# An antibody Fv at the surface of a HicA toxin

The target is a HicA family toxin from a type II toxin-antitoxin system of Hyphomicrobiales, possibly a single domain of that protein. The site spans a β-sheet face, a stretch rich in glycine and lysine, and part of a neighbouring helix.

Target sequence: MDKRDRFIAELRNEAKAQGLAFRVSKSKGKGGHATVWVGDRFTTLPSREIDPKTAAKIKKGLGLI

Starting antibody Fv: VH: QVQLKESGPGLVAPSQSLSITCTVSGFSLTDYDASWIRQPPGKGLEWLGVIYDDGFVDYNSAFLSRLSISKDNSKSQVFLKMNSLQTDDTAIYYCVRNEDFALDVWGAGTTVTVSS VL: DVLMTQTPLSLPVSLGDQASISCRSSQSLVLSNGFIVLEWYLQKPGQSPQLLIYKVSNRFSGVPDRFSGSGSGTDFTLKINRVEAEDLGLYYCFQRFQRSATFGGGTKLEIK

Co-folded model of the target and the binder:
Amino acid sequence: MDKRDRFIAELRNEAKAQGLAFRVSKSKGKGGHATVWVGDRFTTLPSREIDPKTAAKIKKGLGLI
Amino acid sequence: QVQLKESGPGLVAPSQSLSITCTVSGFSLTDYDASWIRQPPGKGLEWLGVIYDDGFVDYNSAFLSRLSISKDNSKSQVFLKMNSLQTDDTAIYYCVRNEDFALDVWGAGTTVTVSS
Amino acid sequence: DVLMTQTPLSLPVSLGDQASISCRSSQSLVLSNGFIVLEWYLQKPGQSPQLLIYKVSNRFSGVPDRFSGSGSGTDFTLKINRVEAEDLGLYYCFQRFQRSATFGGGTKLEIK
């Protein structure tokens, strides 16, 4: 499991814990990025490791923290 | 060759329903999202909604009560259905491919006129 | 929903002029990863719209370098450095933020 997929799994578990819908897409039309939806919010994730500061910003923007 | 081709009824009476089929070629609907956008005569572009690669749909909130978007991945078709048409629903209706969130390939559009 | 205010509604120019078109959003469009889904489209007479700029400032393939986009947060600008006849038409900004998607009201770029 690469480090982005590990972060996506973390987001999924945290969304589930809060009763928020979770969706992810890695299809060809996303240009190598993953699009992640938590409830009504989305972000995109590059195919690389995400440092803790950026991870916290992402979680805050998705409404998880 | 990436193409989207809209096919609609042309003329529709008020209070009736609109059905438009978008047939896509050159890409898969499991790989790309597709949007519906309309343009009334002499007016600006109006986003109606998007169907995502996974089948989830976001709608323009103004149309939630009467708009339905669906697709058939195996037939390479995207569908728009709009109920309770009025004359101000007269417009060109576009089917559009999303590359990520960019509206990168547009169909030529199909003109729908709502008139008695 | 996010509202997009686009100005001016009409922009008369002479060929070779610099043109500038503005869009303002009713709230910040910055995603949690720092990106902004803000795009510019041109609709030439009798044609479907075509993508010019995506993610605020990136030119789409085949778009001349006289087109540039800029902005941040809530304020965005499309500039055309030296207007050519093929640039005339209707310009629209477009945003995606969360479940919202909105076009600006449009700007008609036309000859004085």

H: and L: mark the binder's heavy and light chains, each numbered sequentially, and residues without a prefix belong to the target. Every structure and binding effect here comes from computation, not measurement.

## CDR-L3 and the heavy-chain loops

Step 1 is L:p.Gln98Arg, and against the starting design this variant is predicted to lose heavily on affinity. L:Gln98, in CDR-L3, lies against Arg41 and hydrogen-bonds to the backbone of Phe42. The variant cannot be placed reliably on the target, so repulsion between the new arginine and Arg41 is only a plausible explanation. Glutamine stays.

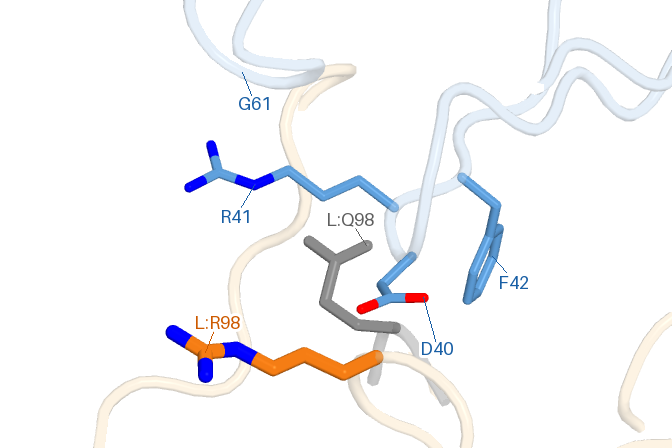
L:p.Gln98Arg is overlaid on the earlier design's pose near Asp40, Arg41 and Phe42, with the old side chain gray, the new one orange and target residues blue. Dashes in these pictures mark polar contacts in a single prediction; the discussion ignores those that don't recur across predictions.

If the binder is edited by H:p.Glu99Gly, as in step 2, it is expected to bind much less strongly. H:Glu99, in CDR-H3, only grazes Lys28, Gly29 and Gly31, and the variant's binding geometry is uncertain. Glycine may leave the loop too flexible or remove useful bulk. It is not kept.

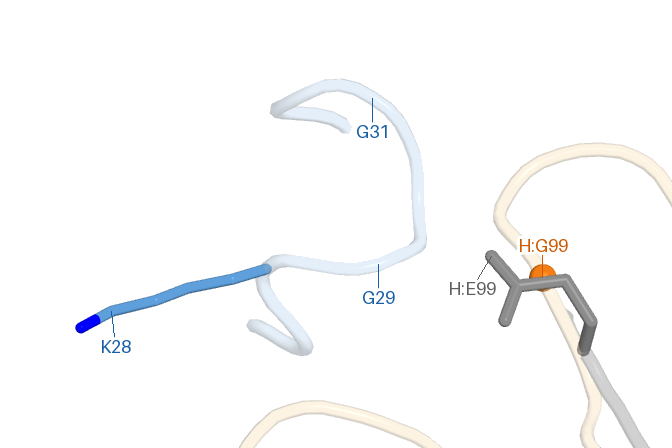
H:p.Glu99Gly is shown with Lys28, Gly29 and Gly31.

In step 3, H:p.Asp58Phe yields a binder predicted to grip far less firmly than the best design so far, still the starting one. H:Asp58, in CDR-H2, just reaches Trp37. No dependable model of the new complex emerges, and so faint an original contact does not explain the loss. Aspartate remains.

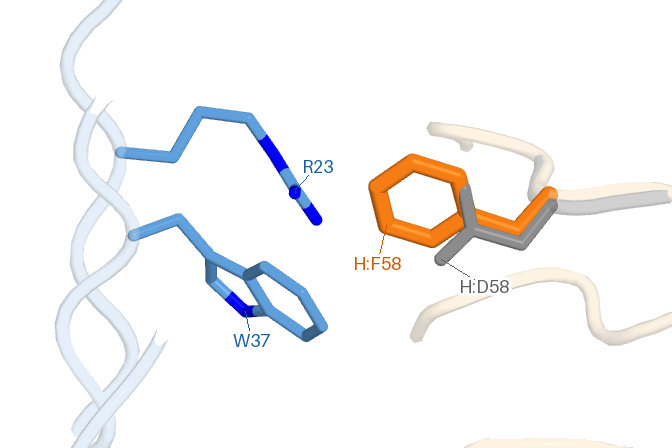
H:p.Asp58Phe is overlaid on the earlier design's pose beside Arg23 and Trp37.

For H:p.Asn98His with L:p.Gln98Asn, step 4, the takeaway is that predicted binding improves. In CDR-H3, H:Asn98 has no lasting contact, whereas histidine brushes Gly29. The shorter amide of L:Asn98 keeps the Arg41 contact and the hydrogen bond to the Phe42 backbone, and also rests against Asp40. A compact neutral group may suit this charged spot, but neither substitution can be credited separately. Both are carried forward.

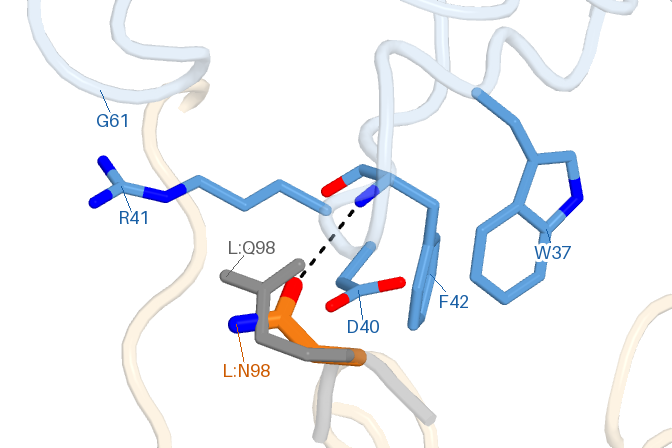
L:p.Gln98Asn is shown with Trp37, Asp40, Arg41 and Phe42.

Where H:p.Glu99Tyr is made, in step 5, modelled affinity climbs. Tyrosine settles against Gly29 and Gly31, which glutamate merely skims. Glycines leave the backbone exposed, so a flat ring can plausibly cover a surface that neither glutamate nor glycine fills. Elsewhere, H:Asp53 gains a salt bridge with Lys30 and H:Phe101 meets Thr44. Tyrosine joins the best design so far.

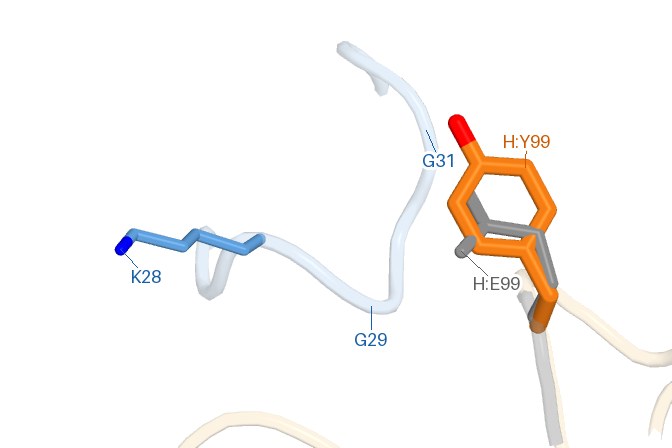
H:p.Glu99Tyr is shown with Lys28, Gly29 and Gly31.

## The sheet face and the adjoining helix

L:p.Leu31Asn, step 6, is predicted to reduce affinity relative to the best design so far. In CDR-L1, leucine presses against Phe42, while asparagine hardly reaches it. L:Phe35 gains contact with Phe42, Thr43 and Thr44, apparently without making up the difference. The exposed ring of Phe42 seems to prefer a nonpolar partner here, and leucine is retained.

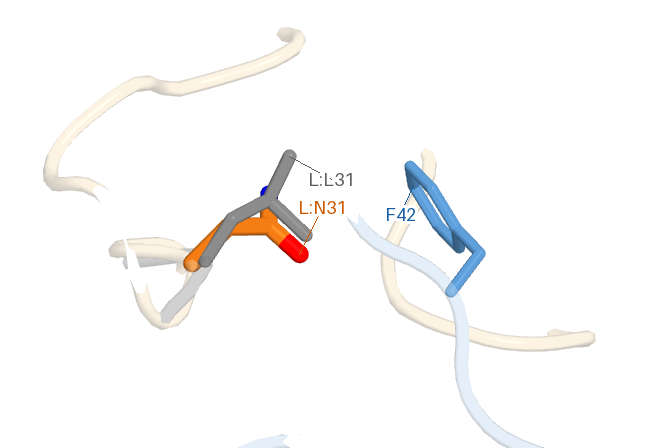
L:p.Leu31Asn is shown beside Phe42.

Step 7 is H:p.Asp54Thr, which loses heavily on predicted affinity against the best design so far. H:Asp54, in CDR-H2, forms a salt bridge with Arg23. Neutral threonine only grazes Arg23 and Val24, and the bridge between H:Asp53 and Lys30 disappears too. Weaker charge pairing along this basic edge is the likely cost, and aspartate stays.

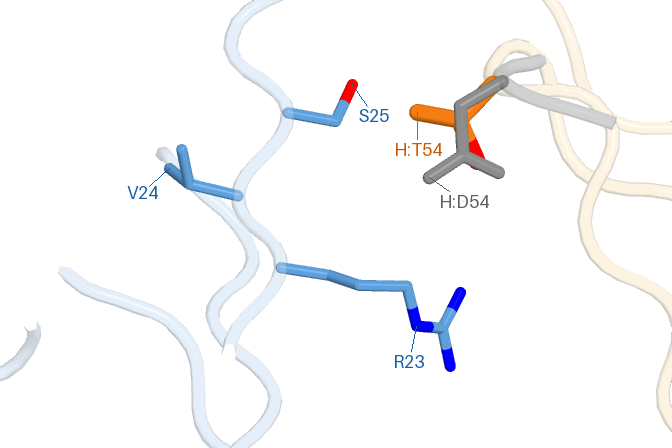
H:p.Asp54Thr is shown with Arg23, Val24 and Ser25.

If the binder receives both H:p.Asp54Phe and H:p.Phe101His, as in step 8, it is expected to bind less strongly. H:Phe54 lies against Arg23, Ser25 and Trp37 but cannot form the salt bridge. In CDR-H3, H:Phe101 contacts Phe42 and Thr44. Histidine keeps Phe42, gives up Thr44, and both touches and hydrogen-bonds to Thr35. The lost charge pair may be responsible, although this step cannot separate the substitutions. Neither is kept.

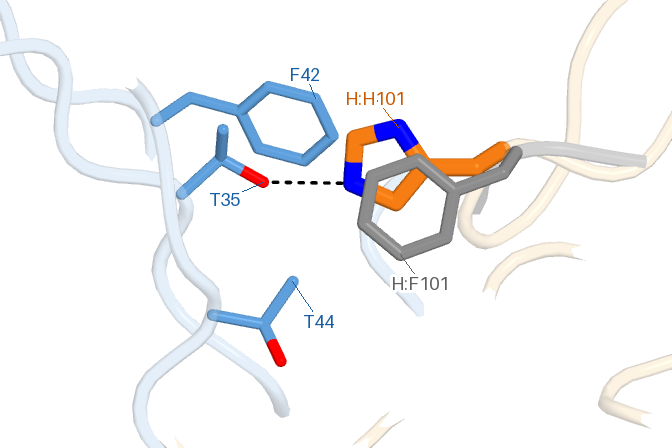
H:p.Phe101His is shown with Thr35, Phe42 and Thr44.

In step 9, L:p.Ser32Pro yields a binder predicted to grip more firmly than the best design so far. Serine, in CDR-L1, hydrogen-bonds to Thr43 and touches Ile58 and Gly61 of the helix. Proline trades that bond for close contact with Thr43, keeps Ile58 and Gly61, and extends to Leu62, while H:Phe101 loses Thr44. The nonpolar ring probably suits this hydrophobic patch and may also stiffen the loop. Proline is carried forward.

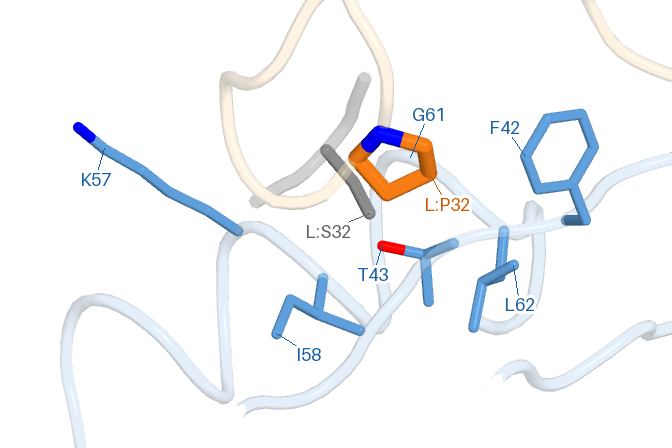
L:p.Ser32Pro is shown with Thr43, Ile58, Gly61 and Leu62.

## Around Asp40, Phe42 and the basic edge

The takeaway for L:p.Arg99Tyr, step 10, is that predicted binding deteriorates sharply. L:Arg99, in CDR-L3, rests on Asp40 and forms a salt bridge with it. Tyrosine still touches Asp40 and hydrogen-bonds to the Gly39 backbone, and H:Phe101 regains Thr44. These contacts appear to be poor compensation for leaving the carboxylate without its positive partner. Arginine stays.

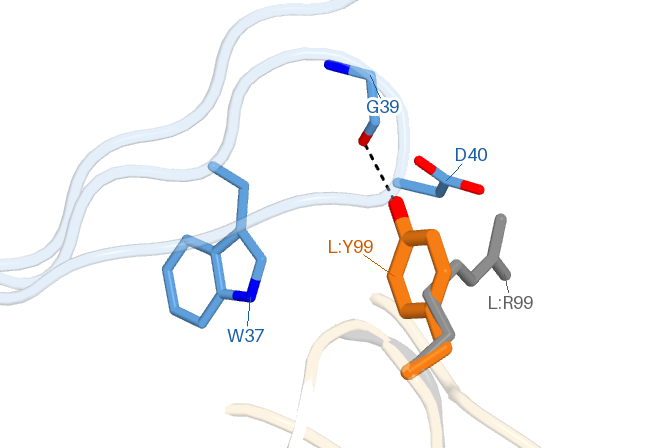
L:p.Arg99Tyr is shown with Trp37, Gly39 and Asp40.

Where L:p.Arg96Gln is made, in step 11, computed affinity is essentially preserved. Arginine, in CDR-L3, skims Phe42, while glutamine sits more closely against it. L:Val37 also meets Phe42, H:Asp100 meets Lys30, and H:Phe101 meets Thr44. The added contacts bring no evident gain, and the positive charge seems dispensable. The best design so far is unchanged.

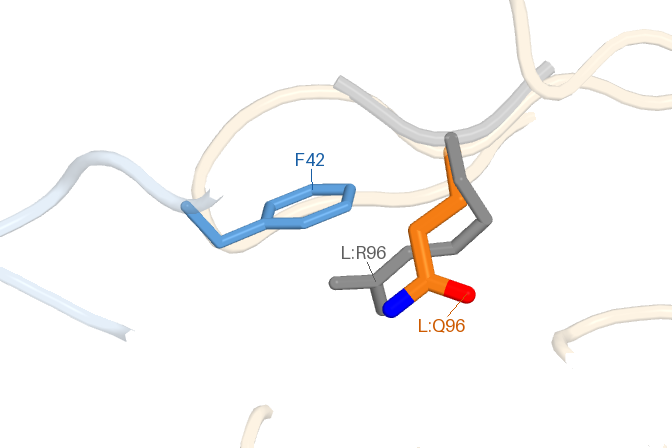
L:p.Arg96Gln is shown beside Phe42.

H:p.Asp58Asn with L:p.Phe35Arg, step 12, is predicted to leave affinity about level with the best design so far. Neither residue at H:58 holds a contact in these models. In CDR-L1, phenylalanine brushes Thr44, and arginine brushes His33 and Thr44. H:Asp100 gains contact with Lys30, H:Phe101 with Thr44, and L:Asn33 adds a hydrogen bond to Thr43. Both substituted positions look peripheral, though opposing effects could cancel. The pair is not adopted.

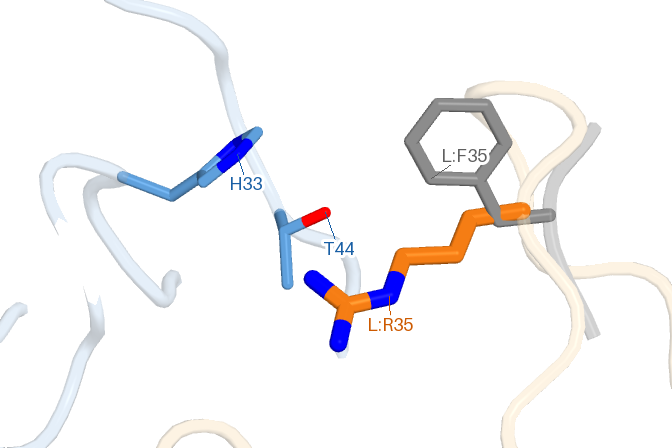
L:p.Phe35Arg is shown with His33 and Thr44.

Step 13, H:p.Asp31Glu, roughly ties with the best design so far on predicted affinity. Either residue in this CDR-H1 position lies against Lys28 and uses its backbone to hydrogen-bond to Ser27 and the Gly29 backbone. Because the bonds come from the main chain, a longer acidic side chain presumably matters little. Aspartate remains.

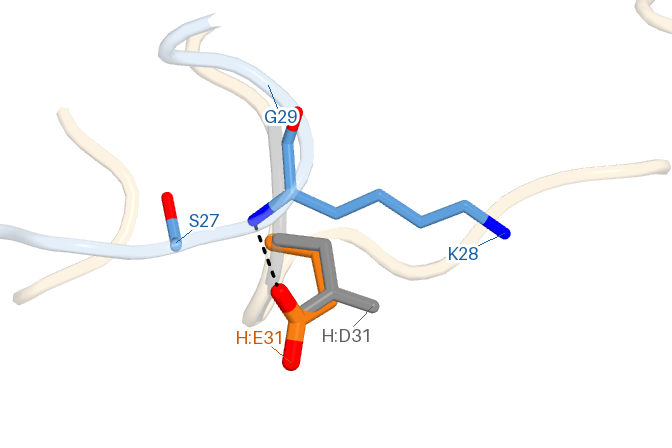
H:p.Asp31Glu is shown with Ser27, Lys28 and Gly29.

If the binder is edited by H:p.Asp54Phe alone, as in step 14, it is expected to bind less strongly. The ring again replaces the Arg23 salt bridge with contacts to Arg23, Ser25 and Trp37. This packing may explain why the penalty is milder than with threonine, but both replacements point to a preference for negative charge. The substitution is dropped.

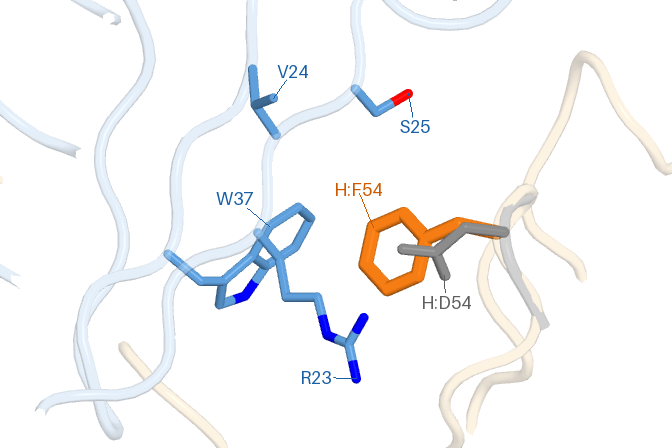
H:p.Asp54Phe is shown with Arg23, Ser25 and Trp37.

## The Phe42 to Thr44 strand and its surroundings

In step 15, L:p.Asn33Leu yields a binder predicted to grip less firmly than the best design so far. L:Asn33, in CDR-L1, hydrogen-bonds through its backbone to Thr43, bonds to both the side chain and backbone of Thr44, and touches Ile58. Leucine loses these bonds and lies against Thr54, Lys57 and Ile58. L:Phe35 gains Thr44, but L:Pro32 loses Leu62. The polar network seems worth more than the new packing, so asparagine stays.

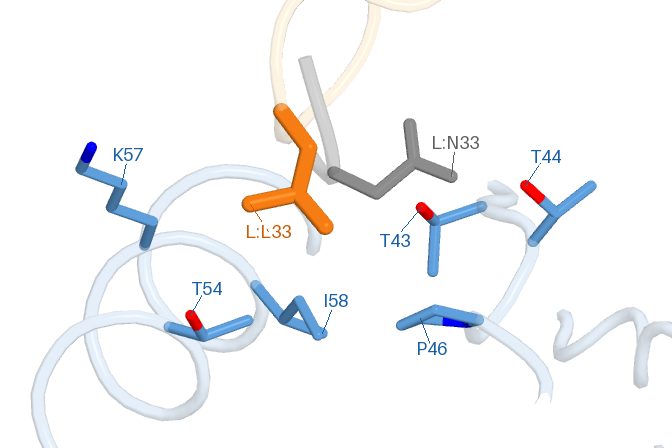
L:p.Asn33Leu is shown with Thr43, Thr44, Thr54, Lys57 and Ile58.

For H:p.Val57Ile with L:p.Arg96Gln, step 16, the takeaway is that predicted binding holds about steady. Neither valine nor isoleucine at H:57, in CDR-H2, engages the target consistently. L:Gln96 again draws closer to Phe42 than arginine does, L:Val37 joins it, and H:Phe101 meets Thr44. Since the light-chain substitution is about neutral alone, isoleucine probably contributes little. Neither is carried forward.

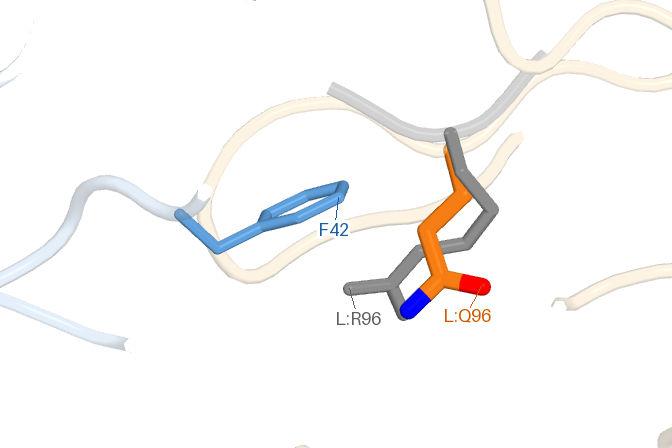
L:p.Arg96Gln is shown next to Phe42.

Where L:p.Asn33Glu is made, in step 17, modelled affinity slips. Glutamate forms a salt bridge with Arg48 and touches Pro46 and Thr54, giving up asparagine's bonds to Thr43 and Thr44 and its contact with Ile58. Once more, L:Phe35 gains Thr44 and L:Pro32 loses Leu62. As with leucine, leaving the strand and disturbing the neighbouring proline appear to outweigh the new contacts. Asparagine is retained.

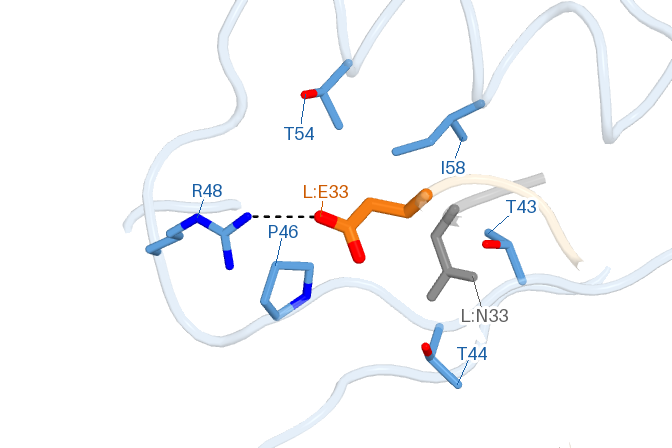
L:p.Asn33Glu is shown with Thr43, Thr44, Pro46, Arg48 and Thr54.

H:p.Tyr99Leu with H:p.Phe101Trp, step 18, is predicted to reduce affinity greatly relative to the best design so far. Leucine keeps tyrosine's contact with Gly29 but loses Gly31. Tryptophan keeps phenylalanine's contacts with Thr35 and Phe42 and adds Trp37, while L:Arg96 closes on Phe42. Poorer cover of the glycines or crowding by the larger ring could be responsible, and the pairing leaves this open. Neither is kept.

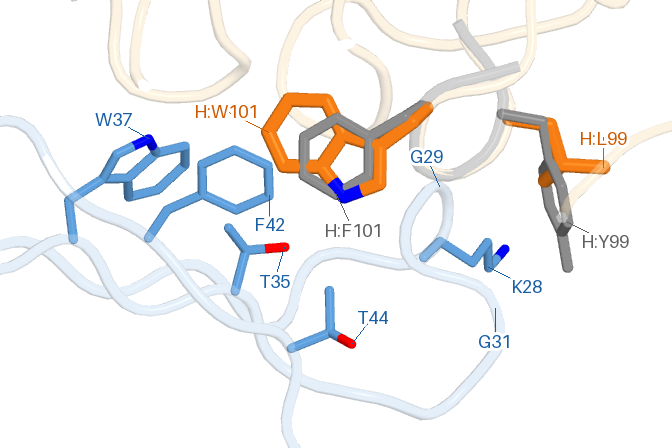
H:p.Tyr99Leu and H:p.Phe101Trp are shown with Gly29, Gly31, Thr35, Trp37 and Phe42.

## The whole interface

The best design overall comes from step 9 and carries H:p.Asn98His, H:p.Glu99Tyr, L:p.Ser32Pro and L:p.Gln98Asn. It is predicted to bind far better than the starting design, and its interface is modelled with confidence.

Final sequence: VH: QVQLKESGPGLVAPSQSLSITCTVSGFSLTDYDASWIRQPPGKGLEWLGVIYDDGFVDYNSAFLSRLSISKDNSKSQVFLKMNSLQTDDTAIYYCVRHYDFALDVWGAGTTVTVSS VL: DVLMTQTPLSLPVSLGDQASISCRSSQSLVLPNGFIVLEWYLQKPGQSPQLLIYKVSNRFSGVPDRFSGSGSGTDFTLKINRVEAEDLGLYYCFQRFNRSATFGGGTKLEIK

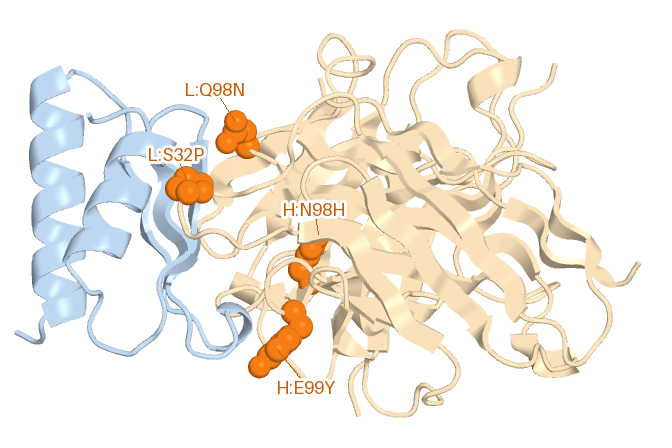
The final complex is shown with the target pale blue, the binder pale orange and the side chains that differ from the start as orange spheres.

## What the target asks of a binder

The predictions favor complementary charges at the edges of the site: an acid at H:54 for Arg23 and a base at L:99 for Asp40. H:Asp33 also pairs with Lys30, although it is never varied.

Between these edges, they favor well-fitted packing: tyrosine at H:99 over Gly29 and Gly31, leucine at L:31 on Phe42, and proline at L:32 against Ile58 and Leu62. Phenylalanine at H:101 covers Thr35 and Phe42, with alternatives tested only in pairs. Small amides are favored at L:33, for hydrogen bonds to Thr43 and Thr44, and at L:98 beside Asp40 and Arg41, where the evidence is shared with H:His98.

The predictions argue against removing the Arg23 or Asp40 charge pairs, or trading the strand hydrogen bonds of L:Asn33 for packing or a new salt bridge. They also disfavor arginine at L:98, glycine at H:99 and phenylalanine at H:58, though the structural reasons are uncertain. Mild changes at H:31, H:57 and L:96 appear tolerated, and additional contacts alone are no assurance of stronger predicted binding.